# Tuning a minibinder against the toxin RelE

The target is the addiction module toxin RelE from Chryseolinea: MITFTVARISQFDSTIQRVYKLIRDSKCLLDPFIEEYEDSNLEGELTAIYQIIEDVANCKVHPKCKKLRLGKSKIQGYEAKSKHLRTYFFHEKGTGQIVVIGGTKKNQAQDIDRFKKIIKEYQRFKGG

The starting design is an 84-residue minibinder: SDDALDRFFWQQYEILADFFRLLLENSEYGSGSGDVSEADLDRLFAAHKDANREAFVANGQPEADFDEFWERFKREFRRRRRAQ

Folding the sequences together gives this model.
Amino acid sequence: MITFTVARISQFDSTIQRVYKLIRDSKCLLDPFIEEYEDSNLEGELTAIYQIIEDVANCKVHPKCKKLRLGKSKIQGYEAKSKHLRTYFFHEKGTGQIVVIGGTKKNQAQDIDRFKKIIKEYQRFKGG
Amino acid sequence: SDDALDRFFWQQYEILADFFRLLLENSEYGSGSGDVSEADLDRLFAAHKDANREAFVANGQPEADFDEFWERFKREFRRRRRAQ
């Protein structure tokens, strides 16, 4: 059975809403994305995405954050975007913001589909 | 400037409203029954006004437009709460 936990993202320890990364079967889904781009020519875009997540966690307007439709789910999904990179997160009552995966502009449709699938897995885990 | 404000408002309304609803769920505002007083809403909006003014300007919007943006946000947020 797929299991989930969450871990705080330490860079966001003082935001109004708590910010977590999602761990599926003991692996952080976000880490491969961060590791790929943190030492690349797109490191500045990761910094910009982290600023978007921080602003949103502080309940501020940001034009680079968009709401996603997740079908029948009551969970609201969001996309934080830079020129080439995206991150996908949702909000859970009682927990905060949970950052799930990252990807590129080129792969956006596939990444949104993957995000939706992970949300469904998460809902089954939480619901039973 | 009116067209630009309209575009920014509708671009930002849904997600900002989502976050304000979550604040109401997770704070001393409102009861478990879901009723939130007008005074509670006034406090919530006042508590976040300055931070949103700074974000509004930082994202390229003229500071002179902020009071109109904020009054529209508060009005639309109340309107949609009453309609639900």

The site on RelE includes Val56, a loop running from Cys59 to Pro63, and the strand residues Cys65, Lys67, Tyr78 and His91. The binder meets it mainly with helix 1, assisted by helices 2 and 3. All structures and binding outcomes here are computed, not measured. Each round mutates the best binder so far, called the parent, and is compared with it.

## 1. What happens with Q11E, I15A and L22F?

In helix 1, Gln11 hydrogen-bonds to the backbone of target Pro63, Ile15 rests on target Cys65 and Tyr78, and Leu22 meets target His91. Predicted affinity decreases sharply, and the starting design stays. The variant has no reliable placement on RelE. Alanine may leave too little hydrophobic surface at position 15, but any of the three mutations could be responsible.

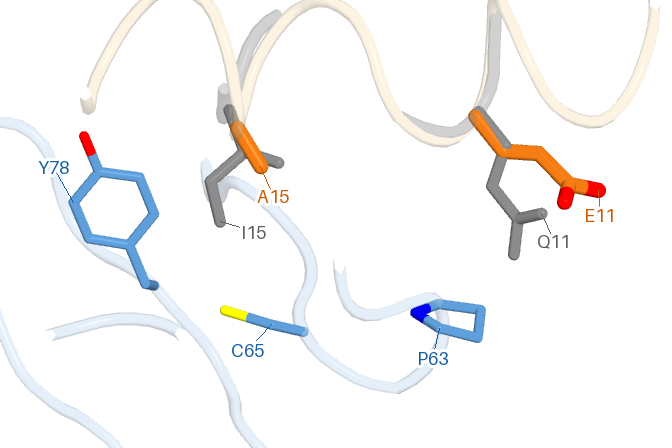
I15A and Q11E are overlaid on the parent's pose near target Pro63, Cys65 and Tyr78, with old side chains gray, new ones orange and target residues blue. In every panel, a dashed line is a polar contact in that particular model; the text goes by what most predictions agree on, which may be fewer bonds.

## 2. How does the binder respond to F8L, N59G and F69I?

Phe8 in helix 1 and Phe69 in helix 3 both contact target Val61, while Asn59 in helix 2 lies against target Pro63. The variant ranks lower and is dropped. Its pose is uncertain. Smaller side chains may cover this loop less well, and glycine could loosen helix 2.

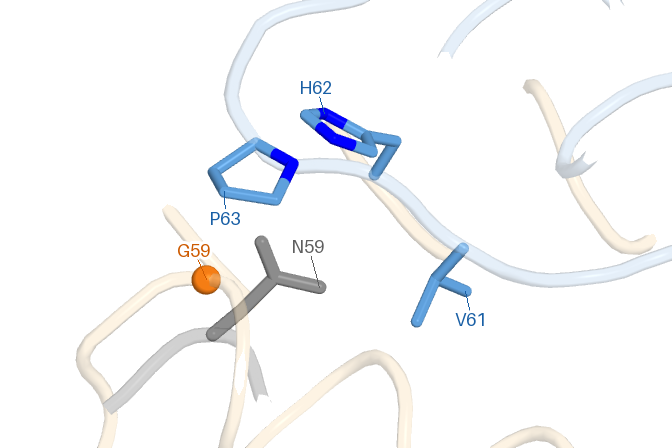
N59G is shown with target Val61, His62 and Pro63.

## 3. What comes of Q12R, F20Y and A55L?

Binder Gln12 contacts target Val61 and hydrogen-bonds to the His62 backbone. Binder Phe20 grazes target Cys59, and Ala55 in helix 2 sits against target Lys60. Computed binding goes down steeply, so the parent remains. No clear binding mode emerges. All three replacements add bulk beside the same loop, which suggests crowding.

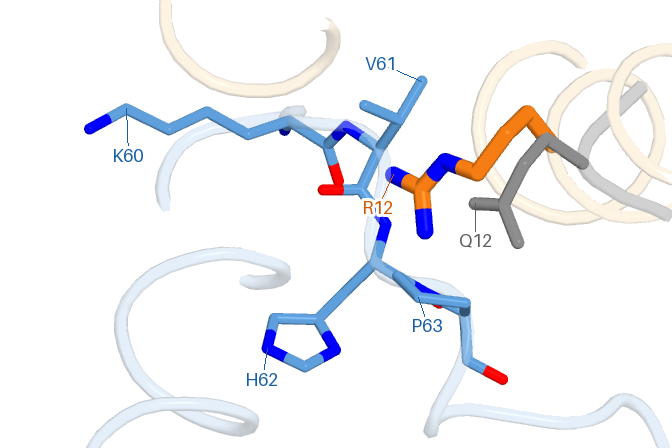
Q12R is overlaid on the parent's pose beside target Lys60, Val61, His62 and Pro63.

## 4. Where do F20H, N26E and H48L lead?

All three binder residues are marginal contacts: Phe20 brushes target Cys59, Asn26 in the loop after helix 1 lies near target His91 and Lys93, and His48 in helix 2 skims target Ile16 and Cys59. Predicted affinity increases greatly, and this becomes the parent.

His20 and Leu48 both settle against target Cys59, and Glu26 hydrogen-bonds to target His91. Binder Leu16 also gains target Lys60, while binder Glu25 loses target Lys93. Closer packing around the fairly nonpolar cysteine plausibly helps, though the three mutations share the credit.

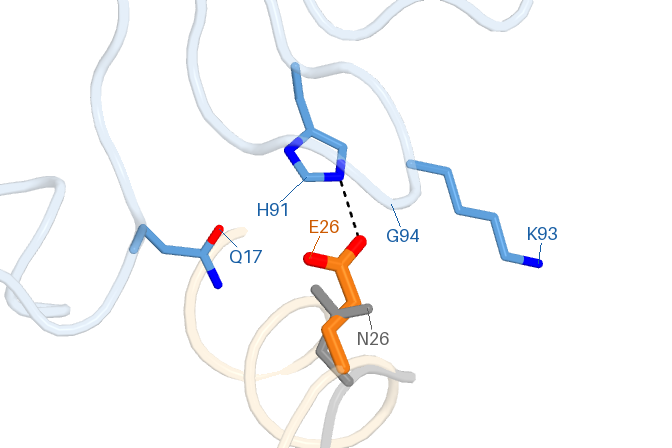
N26E is shown with target Gln17, His91, Lys93 and Gly94.

## 5. What does D18N do?

Asp18 in helix 1 forms a salt bridge with target Lys67 and a hydrogen bond with target Tyr78. The variant is a much poorer predicted binder and is set aside. Asn18 keeps the hydrogen bond but leaves Lys67 for target Gln76. Since asparagine is nearly the same size as aspartate, the missing negative charge is the likely cause.

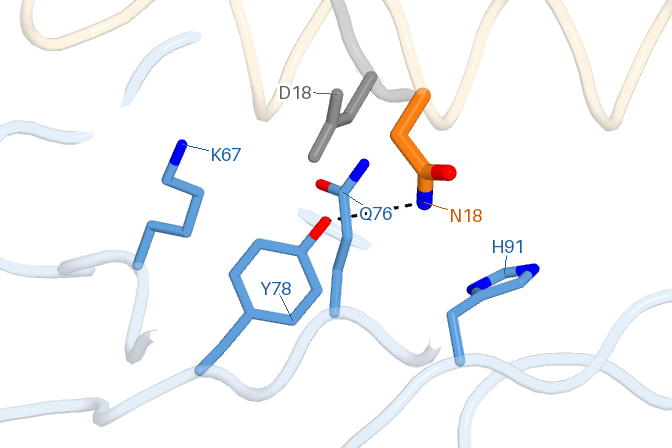
D18N is shown with target Lys67, Gln76, Tyr78 and His91.

## 6. How do Q11F, I15Y and F19S fare?

Binder Gln11 bonds to the target Pro63 backbone, and binder Ile15 lies along target Cys65, Lys66, Lys67 and Tyr78. Phe19, a helical turn further on, covers a patch including target Val56, Cys59 and Tyr78. The design ranks far lower, leaving the parent in place. Its position on RelE is unresolved. Tyrosine may be too large at 15, but that cannot be separated from the other changes.

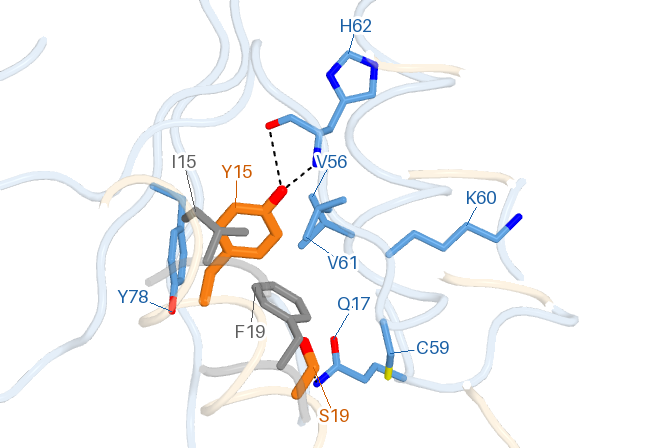
I15Y and F19S are shown with target residues including Val56, Cys59 and Tyr78.

## 7. What is the effect of A58L?

Ala58 in the binder's helix 2 has no lasting contact with RelE. Computed binding goes down, and alanine stays. Leu58 does not engage the target either, yet binder Gln12, Leu16 and Phe19 lose touch with target Pro63, Lys60 and Ala57, respectively. The effect seems indirect, perhaps through altered packing of the binder's helices.

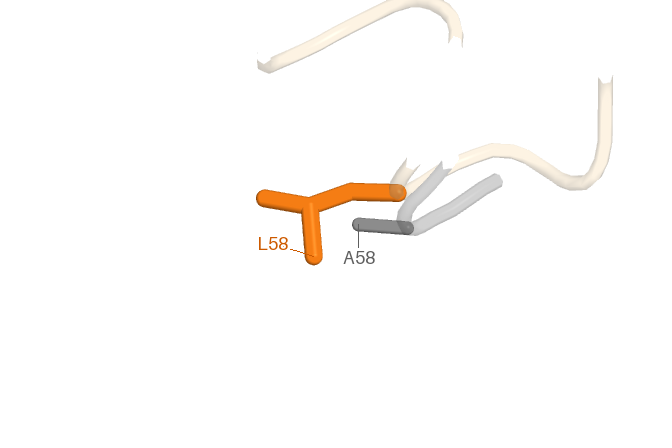
A58L is shown with no target residue close enough to draw.

## 8. What follows from Q12M, I15Y and F19V?

Binder Gln12 lines the target loop from Val61 to Pro63, while binder Ile15 and Phe19 both contact target Tyr78. Predicted affinity decreases markedly, and the mutations are discarded. There is no trustworthy pose to inspect. I15Y recurs from round 6, adding to the suspicion that a ring fits poorly there, although Phe19 is again replaced alongside it.

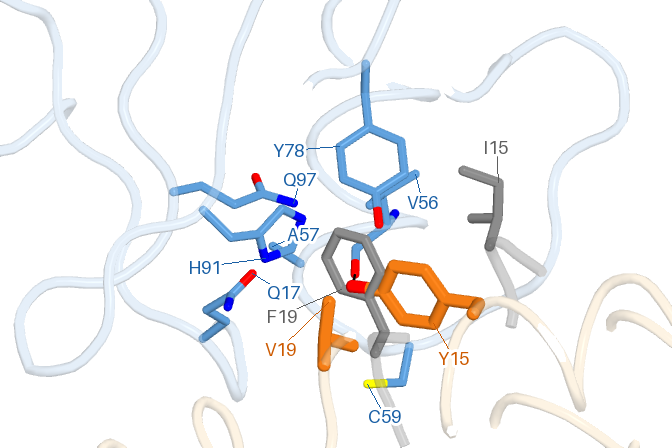
I15Y and F19V are shown with target residues including Val56, Cys59 and Tyr78.

## 9. What do F8W, F19K and E26F bring?

In the parent, Phe8 only brushes target Val61 and Pro63, Phe19 covers the patch around target Val56, and Glu26 bonds to target His91. The result ranks much lower and is not kept.

Trp8 merely grazes target Pro63, and Phe26 trades the hydrogen bond for contact with target Lys93. Lys19 lies on target Val56 and Cys59 and bonds to Gln97. Binder Leu16 and Asp18 lose packing with target Val61 and Lys67. Placing a charge on a largely nonpolar patch may be part of the cost.

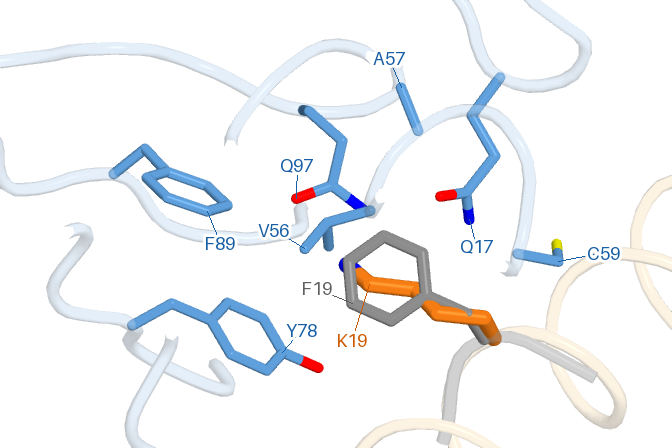
F19K is shown with target residues including Val56, Cys59, Tyr78 and Gln97.

## 10. How does the design do with I15L, F19G and A55S?

Binder Ile15 and Phe19 adjoin target Tyr78, and binder Ala55 touches target Lys60. Computed binding goes down a long way, so the parent holds. The variant finds no dependable pose. Leucine branches differently from isoleucine, glycine removes a side chain and serine adds polarity, but this round cannot tell which matters.

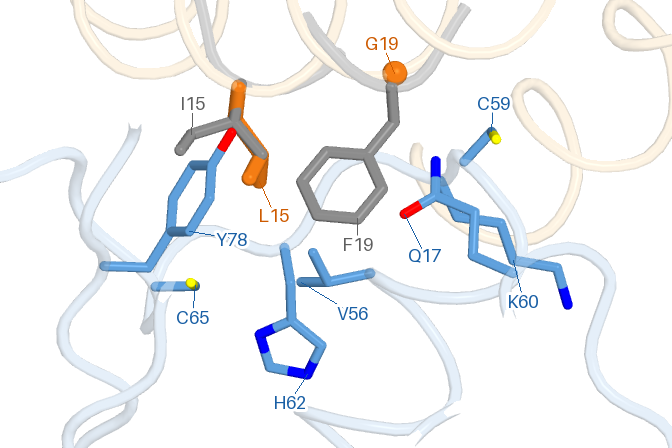
I15L and F19G are shown with target residues including Val56, Cys59, Cys65 and Tyr78.

## 11. What does L16M change?

Leu16 in the binder's helix 1 nestles against target Lys60 and Val61. Methionine makes a poorer predicted binder, and leucine is retained. Met16 keeps Val61 but loses Lys60, and binder Phe69 also parts from Val61. Branched leucine probably fills this space better than a slender, flexible chain.

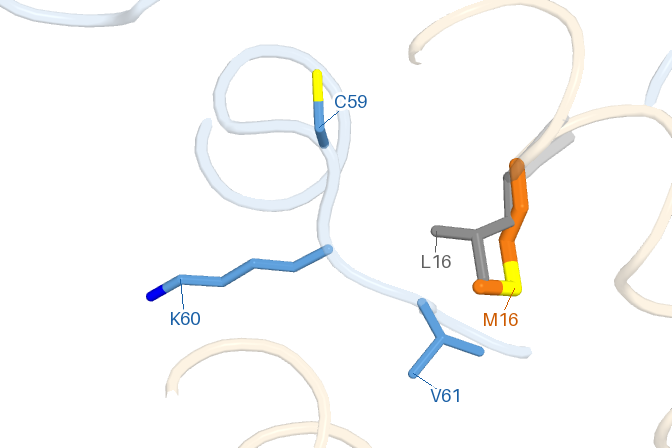
L16M is shown with target Cys59, Lys60 and Val61.

## 12. What results from Q12L, L22T and L23Q?

Binder Gln12 bonds to the target His62 backbone. Near the end of helix 1, Leu22 contacts target His91, and Leu23 contacts target Ile16 and Cys59. Predicted affinity decreases, and the parent is unchanged.

The binder shifts: Leu12 touches target Val61, Thr22 forms a backbone hydrogen bond with target Gly94, and Gln23 bonds to target Gln17. Meanwhile, binder Ile15 leaves target Tyr78, and binder Leu16 leaves target Lys60 and Val61. The new polar contacts apparently do not repay the lost packing.

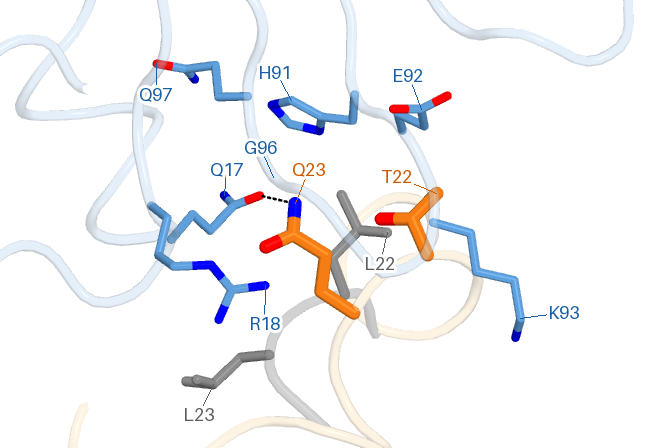
L23Q and L22T are shown near target Gln17, His91, Glu92 and Lys93, with the parent overlaid on the new pose.

## 13. How do Q12M, A51L and A55V play out?

Binder Gln12 runs along target Val61, His62 and Pro63, while Ala51 and Ala55 in helix 2 both meet target Lys60. The variant ranks far lower and goes no further. Its docking is ambiguous. As in round 3, enlarging an alanine beside Lys60 may cause crowding, but both rounds also alter position 12.

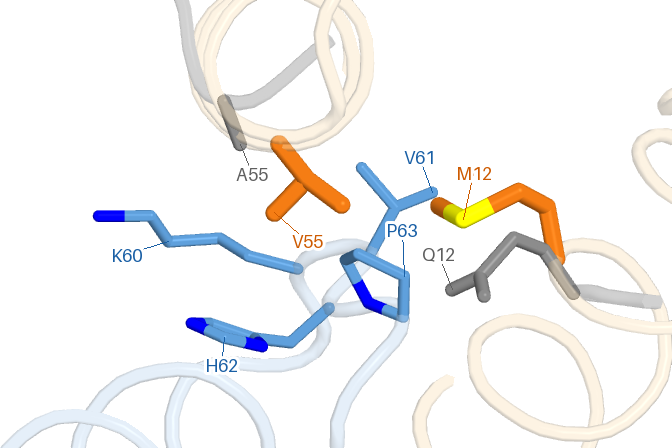
Q12M and A55V are overlaid on the parent's pose near target Lys60, Val61, His62 and Pro63.

## 14. What happens with Q12A, F19G and E26R?

Binder Gln12 bonds to the target His62 backbone, Phe19 spreads over target Val56, Cys59 and Tyr78, and Glu26 bonds to target His91. Computed binding goes up, and all three mutations carry forward.

Ala12 and Gly19 only skim target Val61 and Cys59, respectively, while Arg26 hydrogen-bonds to the backbone of target Ile16. Binder Ile15 gains target Val56 and binder Asn52 gains target Lys60, though binder Phe69 loses target Val61. Smaller side chains may let helix 1 seat differently, but the contacts do not fully explain the gain. F19G also appears in round 10, so its accompanying mutations evidently matter.

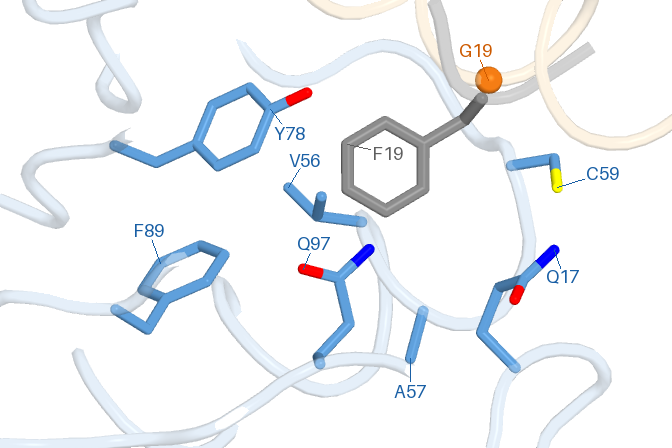
F19G is shown with target residues including Gln17, Val56, Cys59 and Tyr78.

## 15. What difference does I15V make?

Binder Ile15 now sits against target Val56, Cys65 and Tyr78. Valine gives a better predicted binder, which becomes the parent. Val15 keeps those partners and adds target Lys66, while binder Gln11 and Phe69 regain target Pro63 and Val61. Trimming one carbon while retaining the branch next to the backbone probably allows a snugger fit.

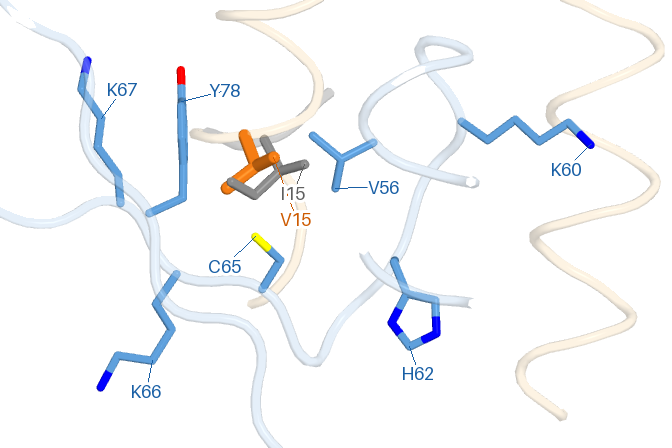
I15V is shown with target residues including Val56, Cys65, Lys66 and Tyr78.

## 16. Where do Q11E, D18N and S27G take the design?

Binder Gln11 rests on target Pro63, and binder Asp18 pairs with target Lys67 and Tyr78. Ser27, in the binder's loop, makes no consistent contact. Predicted affinity decreases heavily, and the parent stands. No pose is well defined. Round 5 points to the loss of Asp18's charge, though the other mutations may contribute.

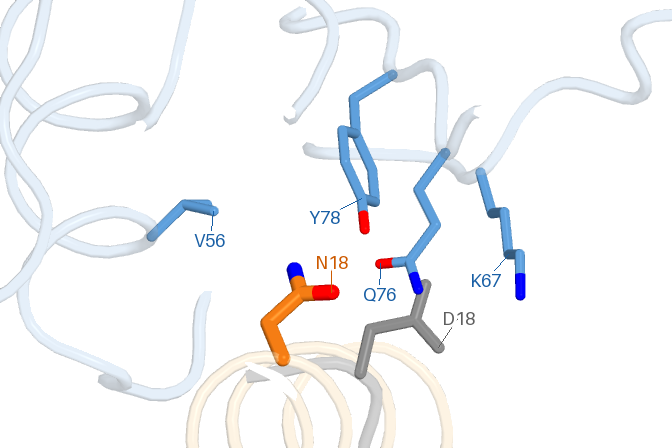
D18N is overlaid on the parent's pose near target Val56, Lys67, Gln76 and Tyr78.

## 17. What comes of F8Y, V15F and D18L?

Binder Phe8 covers target Val61 and Pro63, Val15 fits among target Val56, Cys65, Lys66 and Tyr78, and Asp18 holds its salt bridge to target Lys67. The variant ranks much lower and is not adopted.

The binder moves: Tyr8 retains only target Val61, Phe15 leaves target Cys65 and Lys66, and Leu18 turns to target Gln17 and His91. Binder Glu14 takes over the salt bridge, but binder Leu16 loses target Lys60 and Val61. Extra bulk at 15 and lost charge at 18 plausibly displace the helix.

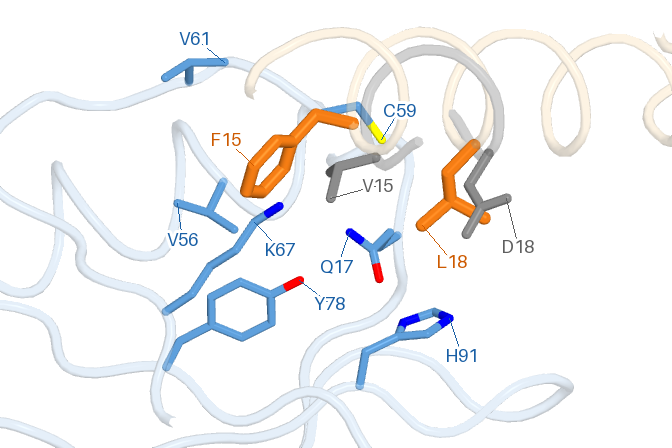
V15F and D18L are shown near target Val56, Val61, Lys67 and Tyr78, with the parent overlaid on the new pose.

## What this target wants from a binder

The best design comes from round 15 and carries Q12A, I15V, F19G, F20H, N26R and H48L. It ranks far higher than the start, with a confidently predicted interface.

Its sequence is: SDDALDRFFWQAYEVLADGHRLLLERSEYGSGSGDVSEADLDRLFAALKDANREAFVANGQPEADFDEFWERFKREFRRRRRAQ

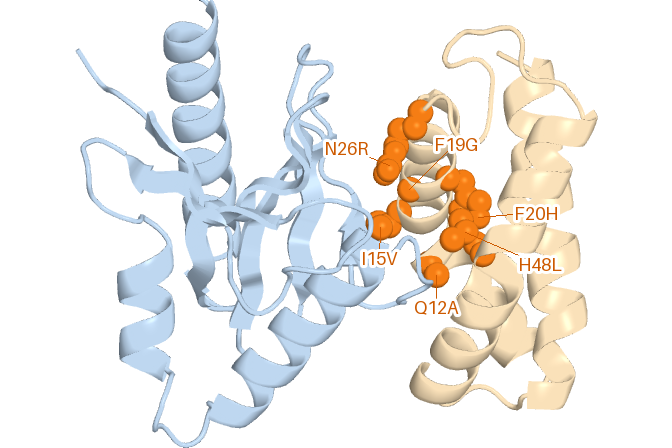
The final complex has the target in pale blue, the binder in pale orange and the side chains that differ from the start as orange spheres.

The clearest predicted preferences, each tested by a single mutation, lie in helix 1. They favor a compact, branched valine at 15 against target Val56, Cys65 and Tyr78, leucine at 16 against target Lys60 and Val61, and a negatively charged aspartate at 18 facing target Lys67 and Tyr78.

Around this core, the favored design surrounds target Cys59 with His20, Leu23 and Leu48, and covers target Val61 with Phe8 and Phe69. Binder Asn52 and Asn59 hydrogen-bond to that loop's backbone, while the small Ala51 and Ala55 accommodate target Lys60. Binder Gln11 and Leu22 rest on target Pro63 and His91. Ala12, Gly19 and Arg26 are supported only as a set, and none makes a firm contact in the final model.

The predictions argue against neutralizing Asp18, swapping Leu16 for methionine or enlarging Ala58 to leucine. Less certainly, since the evidence comes from combined mutations, they disfavor aromatic rings at 15, added bulk at 51 and 55, and polar replacements at 22 and 23.